Minibinder edits against Mesoplasma phosphopantetheine adenylyltransferase

The target is phosphopantetheine adenylyltransferase from Mesoplasma: MKKIMFPGSFDPFHKGHASLVKKALKIFDEVDIVVSRNPDKNYKHTVERRKQMIENYYRNEKRVKVLINENLLTINFAKQNNFNYILRGFRNKQDFEYEVELAKYNNAIDPNIELIYFFTEQQNQNTSSSLLKEIDEYKEKNHYE

The starting binder is: DDDDEEFMRFLLKMFRMVMGNSDKEEIIKLLEDYLEKVADNEEQRSRLKKLIRILKNTDDRKVYAFFFAEVLEQAMEDLI

Predicted complex (target, then binder):
């Protein structure tokens, strides 16, 4: 059985997060969504409430579990809970720049814990570039989904 | 927002300096300089003050690298 942890604030859990879970479930047998509690951060909901909301969203999906991280650094939580894989997303070059630096630190801590990155498109408030429009038109003509 | 992106880039710079074994006093000076720049952002100020306090209270690079990684990771949590 191969499992992956997906850490985050999830305040709230949204469709972008759900998209990443869906992608991970194509490869992994289980996704453990790990809701962080950070005392230096103001959250809209308690960690328990955020966990409950995610559990309710996945009430019919047994391959998804929800855990709470009580203020451990993500790599240390992964070590203590025997995760070999950490799910991350990135939307653009800027996100990936930050992710690379944390990846260097995490690899120095435990090189046996692999960071798995999926590209995710955050909805743009404007029209896509002309290339993206051309790709969308091609997909519609050829029944790609 | 522009202030949040600038803060993230500053945190990234500081993290790179910590990982690159830069002089602790240089890092403290840069943090203190930025702290004056962000007088109206209490969340950013709180994070900067925490890092400055940690640097002033330990010479153990593994300890303060941990806290810089923590602050950067927390700032990144809401990017997705």
């Amino acid at each position: 059985m191969k499992k992956i942890m997906f850490p985050g604030s999830f305040d709230p859990f949204h469709k972008g997060h759900a998209s990443l879970v869906k992608k991970a479930l194509k490869i992994f047998d289980e996704v453990d969504i790990v809701v962080s509690r950070n005392p230096d951060k103001n959250y809209k909901h308690t960690v328990e409430r955020r966990k409950q909301m995610i559990e309710n969203y996945y009430r019919n999906e047994k391959r998804v579990k929800v855990l709470i991280n009580e203020n451990l650094l993500t790599i240390n939580f992964a070590k203590q809970n025997n995760f070999n894989y950490i799910l991350r997303g990135f939307r653009n070059k800027q996100d990936f720049e930050y992710e690379v630096e944390l990846a260097k630190y995490n690899n120095a801590i435990d090189p046996n814990i692999e960071l798995i990155y999926f590209f995710t498109e955050q909805q743009n408030q404007n029209t896509s570039s002309s290339l993206l429009k051309e790709i969308d038109e091609y997909k519609e003509k050829n029944h790609y989904e | 927002d522009d202030d949040d992106e600038e803060f993230m880039r500053f945190l990234l710079k500081m993290f790179r300096m910590v990982m690159g074994n830069s002089d602790k006093e240089e890092i403290i000076k840069l943090l203190e300089d930025y702290l004056e720049k962000v007088a109206d952002n209490e969340e950013q100020r709180s994070r900067l003050k925490k890092l400055i306090r940690i640097l002033k209270n330990t010479d153990d690079r593994k300890v303060y690298a941990f806290f810089f990684a923590e602050v950067l990771e927390q700032a990144m949590e809401d990017l997705i």

All structures and effects of edits described here are computed predictions, not measurements.

In step 1, F15→Q and E73→L together sharply decrease the binder's predicted affinity. In the starting design, F15 on helix 1 rests against the target's E101 and Y105, while E73 on helix 4 hydrogen-bonds to the target's T74. The pair removes an aromatic ring and a polar anchor, and either loss could explain why the variant has no reliable pose.

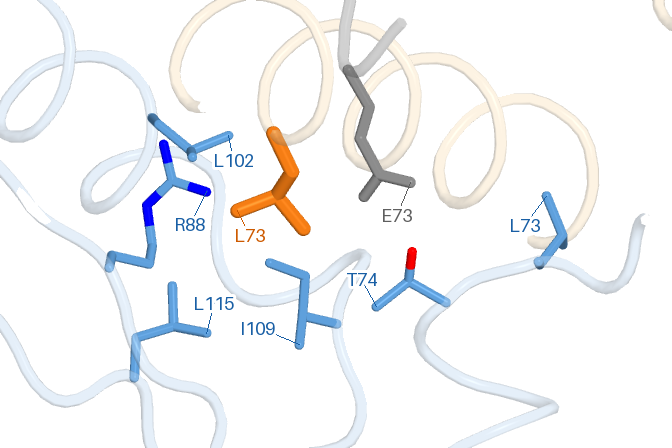
Binder edit E73→L near target L73, T74, R88 and L102, with the old side chain gray, the new one orange and target residues blue. Each close-up shows one of several predicted models, with close polar atoms joined by dashes; a bond that most other predictions lack is treated as absent in the text.

The R47→Q form, in step 2, is predicted to grip the target more tightly. Neither side chain at this helix 3 position keeps steady contact with the target, so the contacts do not explain the gain. This design becomes the incumbent.

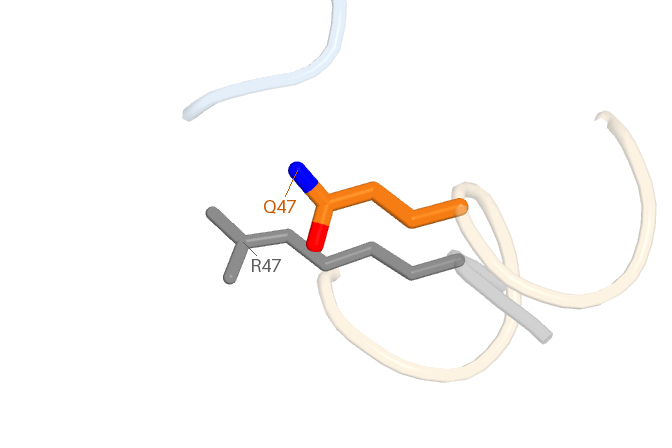
Binder edit R47→Q, with no target residue close enough to draw.

For step 3, E5→F with E70→N, predicted binding stays about level. Both glutamates only graze the target. F5 now leans on the target's Q94 and N70 on its L73, but these contacts seem to add little, and the incumbent stays.

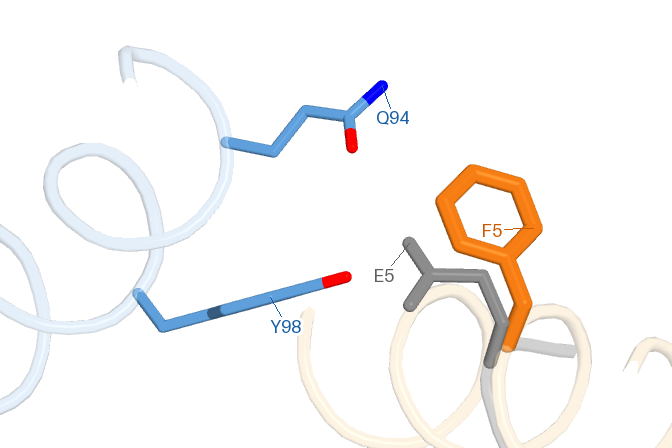
Binder edit E5→F near target Q94 and Y98.

Once step 4 puts E43→N and E73→Q in the sequence, expected affinity is essentially unchanged. Q73 keeps glutamate's length, a hydrogen bond to the target's T74 and contact with its L102, suggesting that the charge is dispensable here. On helix 3, N43 bonds to the backbone of target N42, which E43 only brushed. Neither edit is kept.

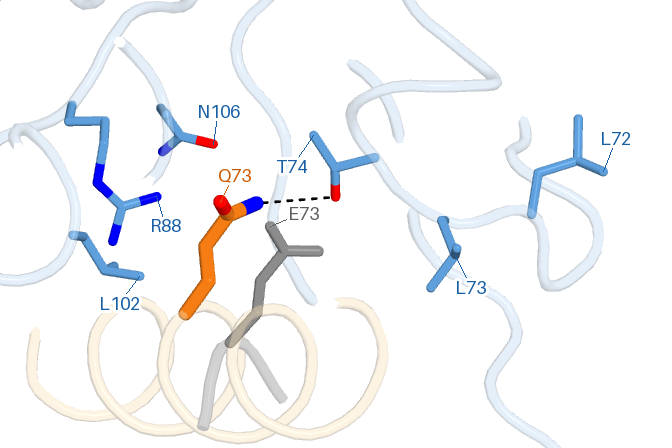
Binder edit E73→Q near target L73, T74, R88 and L102.

In step 5, M8→A and E77→K greatly decrease predicted affinity. A8 still touches the target's Y98, though with a much smaller side chain. On helix 4, K77 keeps the hydrogen bond to target S36 but loses the one to S9 and the salt bridge to K41. Repulsion between the lysines is plausible, but the alanine may share the blame.

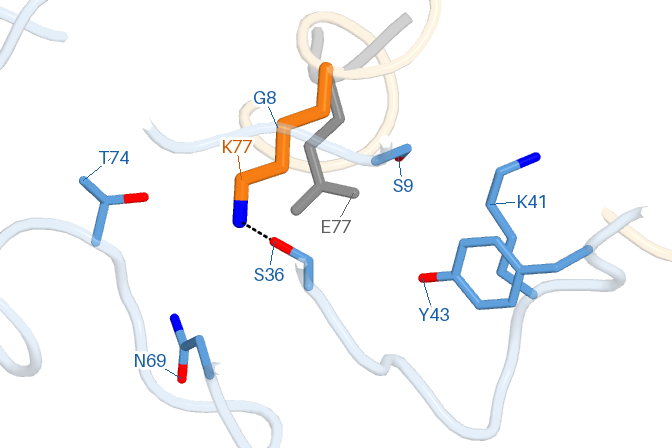
Binder edit E77→K near target G8, S9, S36 and K41.

The form with E70→H and E73→N, in step 6, is predicted to hold the target less tightly. H70 gains a hydrogen bond to target N71. The shorter N73 bonds to target T74 and R88, but gives up the T74 backbone and the packing against target L73 and T74. The binder's E77 also loses its links to target S9 and K41, so the helix may sit less well.

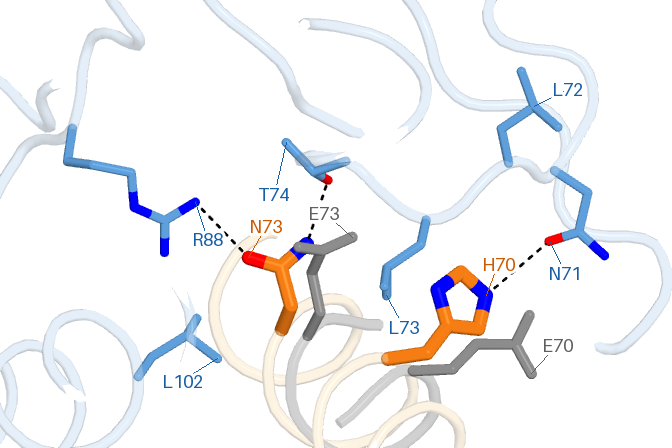
Binder edits E73→N and E70→H near target N71, L73, T74 and R88.

With I80→Q in step 7, predicted binding goes down. The binder's terminal isoleucine nestles against the target's H17, G89, F90 and R91. Glutamine keeps the backbone hydrogen bond to target H14 and adds a bond to the G89 backbone, but loses that packing. Nonpolar bulk appears to be worth more here than the extra bond.

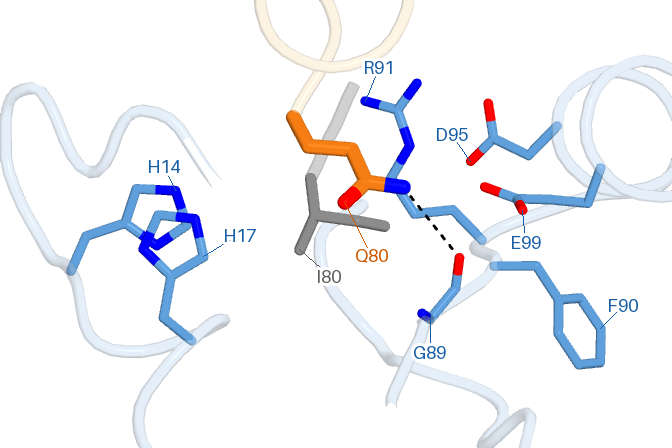
Binder edit I80→Q near target H14, H17, G89, F90 and R91.

Once step 8 introduces R9→F and E73→N, expected affinity is far lower. Binder position 9 only skims the target's Y98 with either side chain. N73 makes the same trade as in step 6, and the binder's F15 slips off target E101. The repeated decline casts suspicion on asparagine, although its partner edit may deepen the loss.

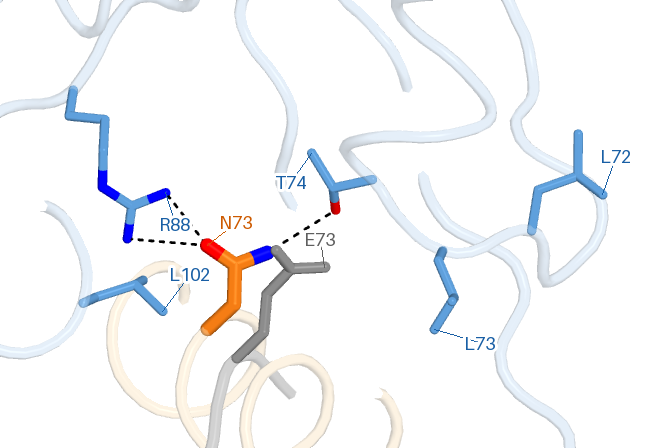
Binder edit E73→N near target L73, T74, R88 and L102.

In step 9, E5→L and F15→V markedly decrease predicted affinity. L5, like E5, scarcely reaches the target's Q94 and Y98. V15 has no steady contact where phenylalanine lay against target E101 and Y105. Valine is probably too short, which suggests that this site needs reach as well as hydrophobicity.

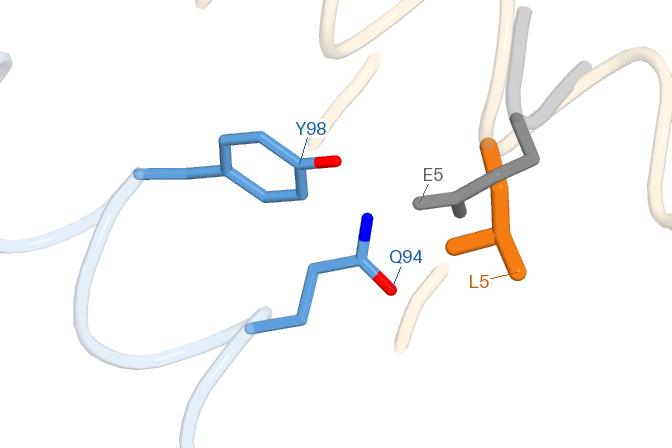
Binder edit E5→L near target Q94 and Y98.

The L12→H form, in step 10, is predicted to grip about as tightly as the incumbent. On helix 1, histidine lies against the target's Y98 and E101 just as leucine does, so this partly polar spot seems to accept either. The edit is not carried forward from this step.

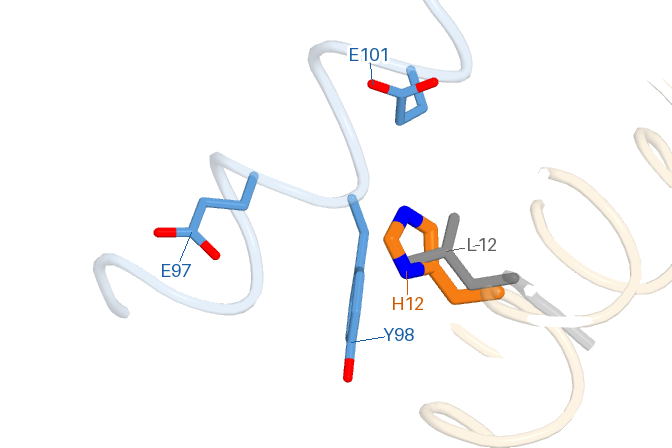
Binder edit L12→H near target E97, Y98 and E101.

For step 11, F15→D with I80→V, predicted binding falls steeply. No dependable pose emerges. Aspartate would replace the ring with a negative charge near the target's E101, while valine would offer less bulk against its H17 and F90. The two effects cannot be separated.

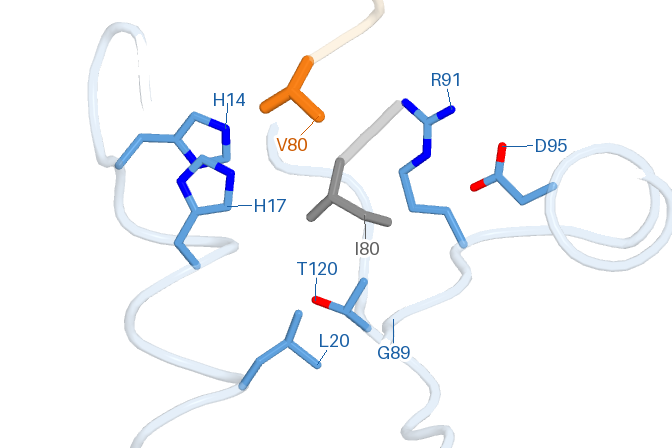
Binder edit I80→V, laid onto the earlier design's pose, near target H14, H17, G89 and R91.

Once step 12 brings in F66→E and E70→L, expected affinity is higher. E66 gives up phenylalanine's contact with the target's L73 and hydrogen-bonds to its N76. L70, a helical turn along, now covers that leucine. The pair plausibly matches polar and nonpolar side chains to better partners, though neither edit is tested alone. Both join the incumbent.

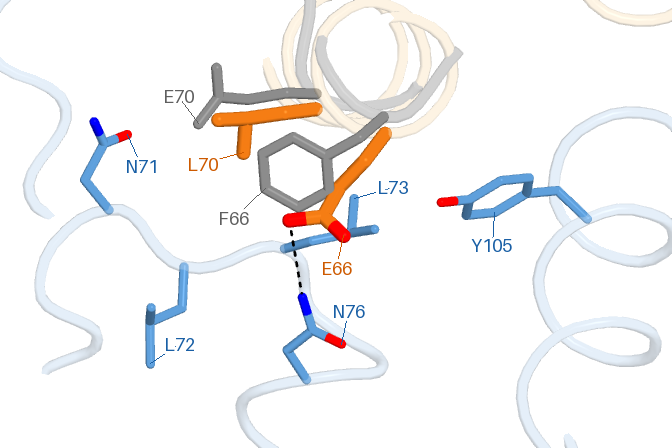
Binder edits F66→E and E70→L near target N71, L73, N76 and Y105.

In step 13, E43→H and L72→E severely decrease predicted affinity. The variant cannot be placed with confidence. In the incumbent, E43 touches the target's K41 and bonds to its N42 backbone, and the binder's L72 lies against target L102. Putting a charge against that leucine is a likely cost, though histidine may contribute.

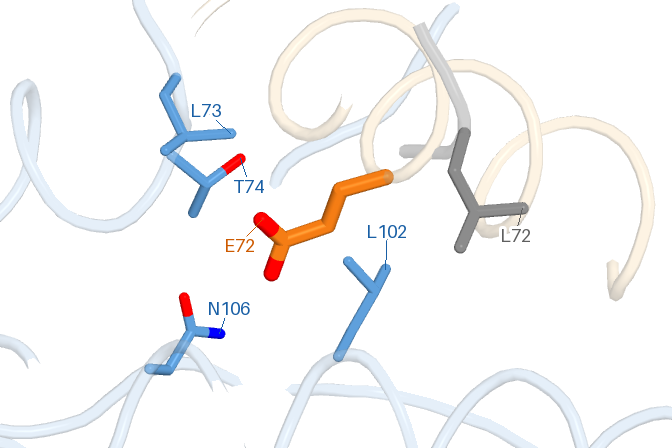
Binder edit L72→E, laid onto the earlier design's pose, near target L73, T74, L102 and N106.

The E77→H form, in step 14, is predicted to hold on about equally well. The ring lies against the target's P7 and G8 and keeps a hydrogen bond to S36, while the binder's L79 and I80 lose backbone bonds to target R91 and H14. Position 77 apparently needs no negative charge. The incumbent stays.

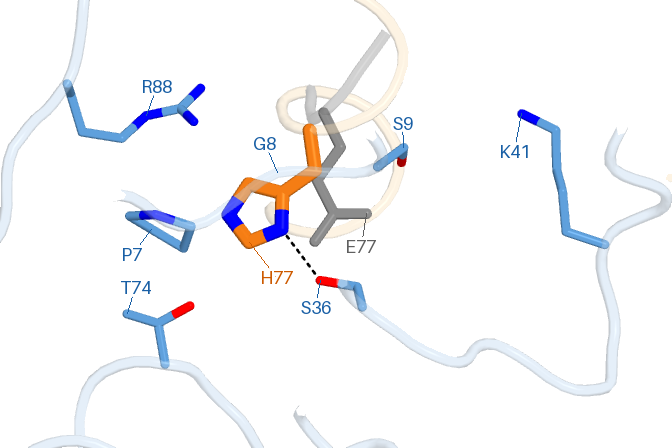
Binder edit E77→H near target P7, G8, S9 and S36.

With M8→V and R16→K in step 15, predicted binding barely moves. V8 still meets the target's Y98. K16 stays against target E101 but lacks arginine's salt bridges to E97 and E101, which therefore seem to contribute little. Neither edit is kept.

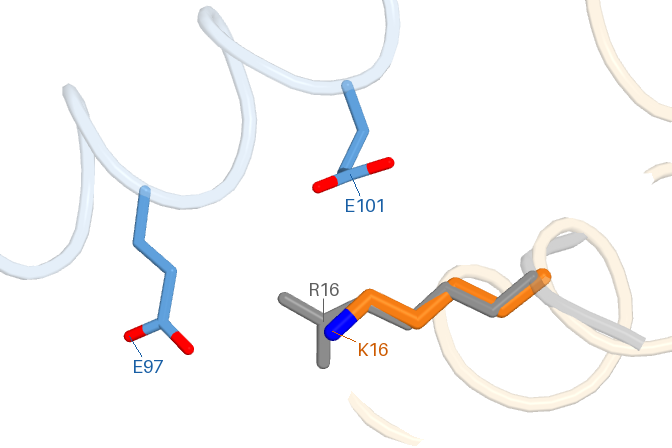
Binder edit R16→K near target E97 and E101.

Once step 16 adds L12→M and E77→N, expected affinity is much the same. M12 keeps contact with the target's Y98 and E101 but leaves E97. N77 stays on target G8 and exchanges hydrogen bonds to S9 and S36 for bonding to R88. Both positions appear tolerant, and the incumbent is unchanged.

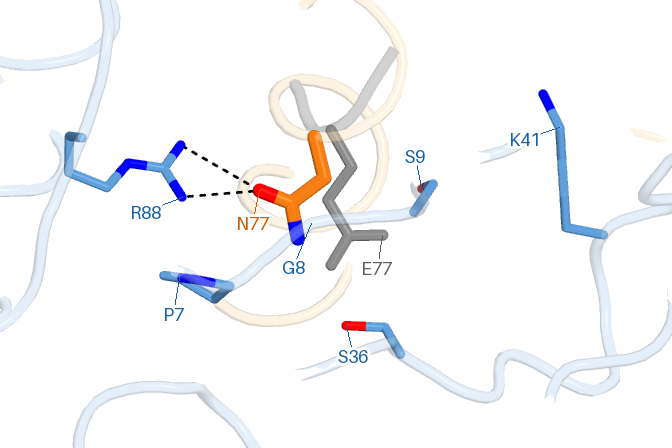
Binder edit E77→N near target G8, S9, S36 and R88.

In step 17, E5→F and E73→R drastically decrease predicted affinity. No trustworthy pose results. Since F5 is tolerated in step 3, arginine is the likelier cause: it would bring bulk and positive charge close to the target's R88, where glutamate bonds to T74.

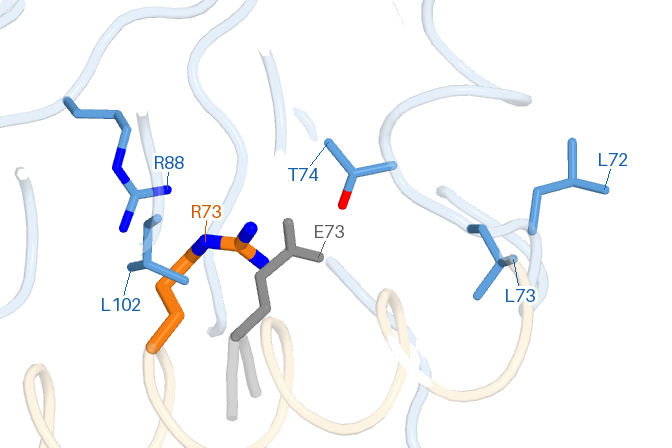
Binder edit E73→R near target L73, T74, R88 and L102.

The form with L12→H and E77→F, in step 18, is predicted to grip more tightly. H12 keeps leucine's packing on the target's Y98 and E101 and adds a hydrogen bond to E101. F77 trades glutamate's hydrogen bonds for packing against target P7, G8 and S36, and the binder's Q74 now bonds to S36. L12→H alone is neutral on an earlier incumbent, which points toward phenylalanine without isolating it. Both edits are kept.

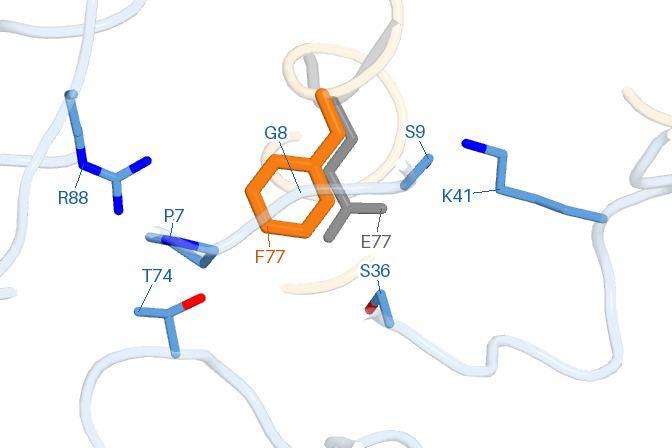
Binder edit E77→F near target P7, G8, S9 and S36.

The best design overall carries L12→H, R47→Q, F66→E, E70→L and E77→F. It has a confidently modelled interface and is predicted to bind far better than the start.

Its sequence is: DDDDEEFMRFLHKMFRMVMGNSDKEEIIKLLEDYLEKVADNEEQRSQLKKLIRILKNTDDRKVYAEFFALVLEQAMFDLI

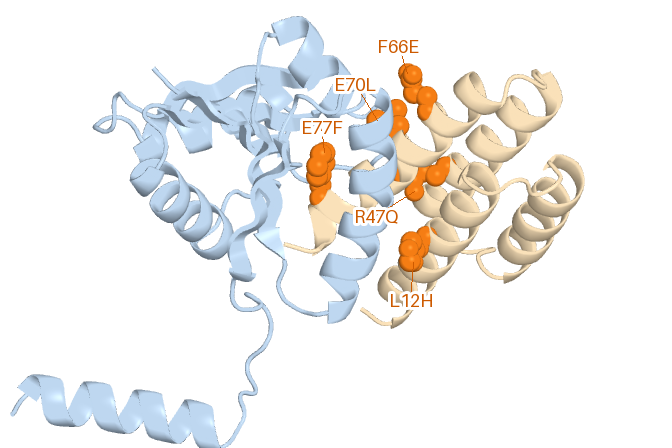
The final complex, with the target pale blue, the binder pale orange and side chains that differ from the start as orange spheres.

The predictions favor a binder that lays nonpolar side chains from helices 1 and 4 along the target's Y98, L102 and Y105. Binder position 15 appears to want a large ring, as every variant replacing it fares far worse, though always alongside another edit. Leucine suits binder position 72, and M76, never edited, packs against the same target helix. Binder positions 8, 12 and 16 tolerate some variety.

Along the rest of helix 4, the predictions favor E66 paired with L70 by the target's N76 and L73, and glutamate or glutamine at 73 to bond with the target's T74. Binder position 77 accepts several neutral side chains, with phenylalanine against target P7 and G8 in the best design. Just past the helix, isoleucine at 80 is preferred for packing on target G89, F90 and R91. Glutamine at 47 helps for reasons the contacts leave open.

The predictions argue against glutamine at binder position 80 and, on the evidence of paired edits, against small or polar residues at 15, glutamate at 72, asparagine, leucine or arginine at 73, and lysine at 77.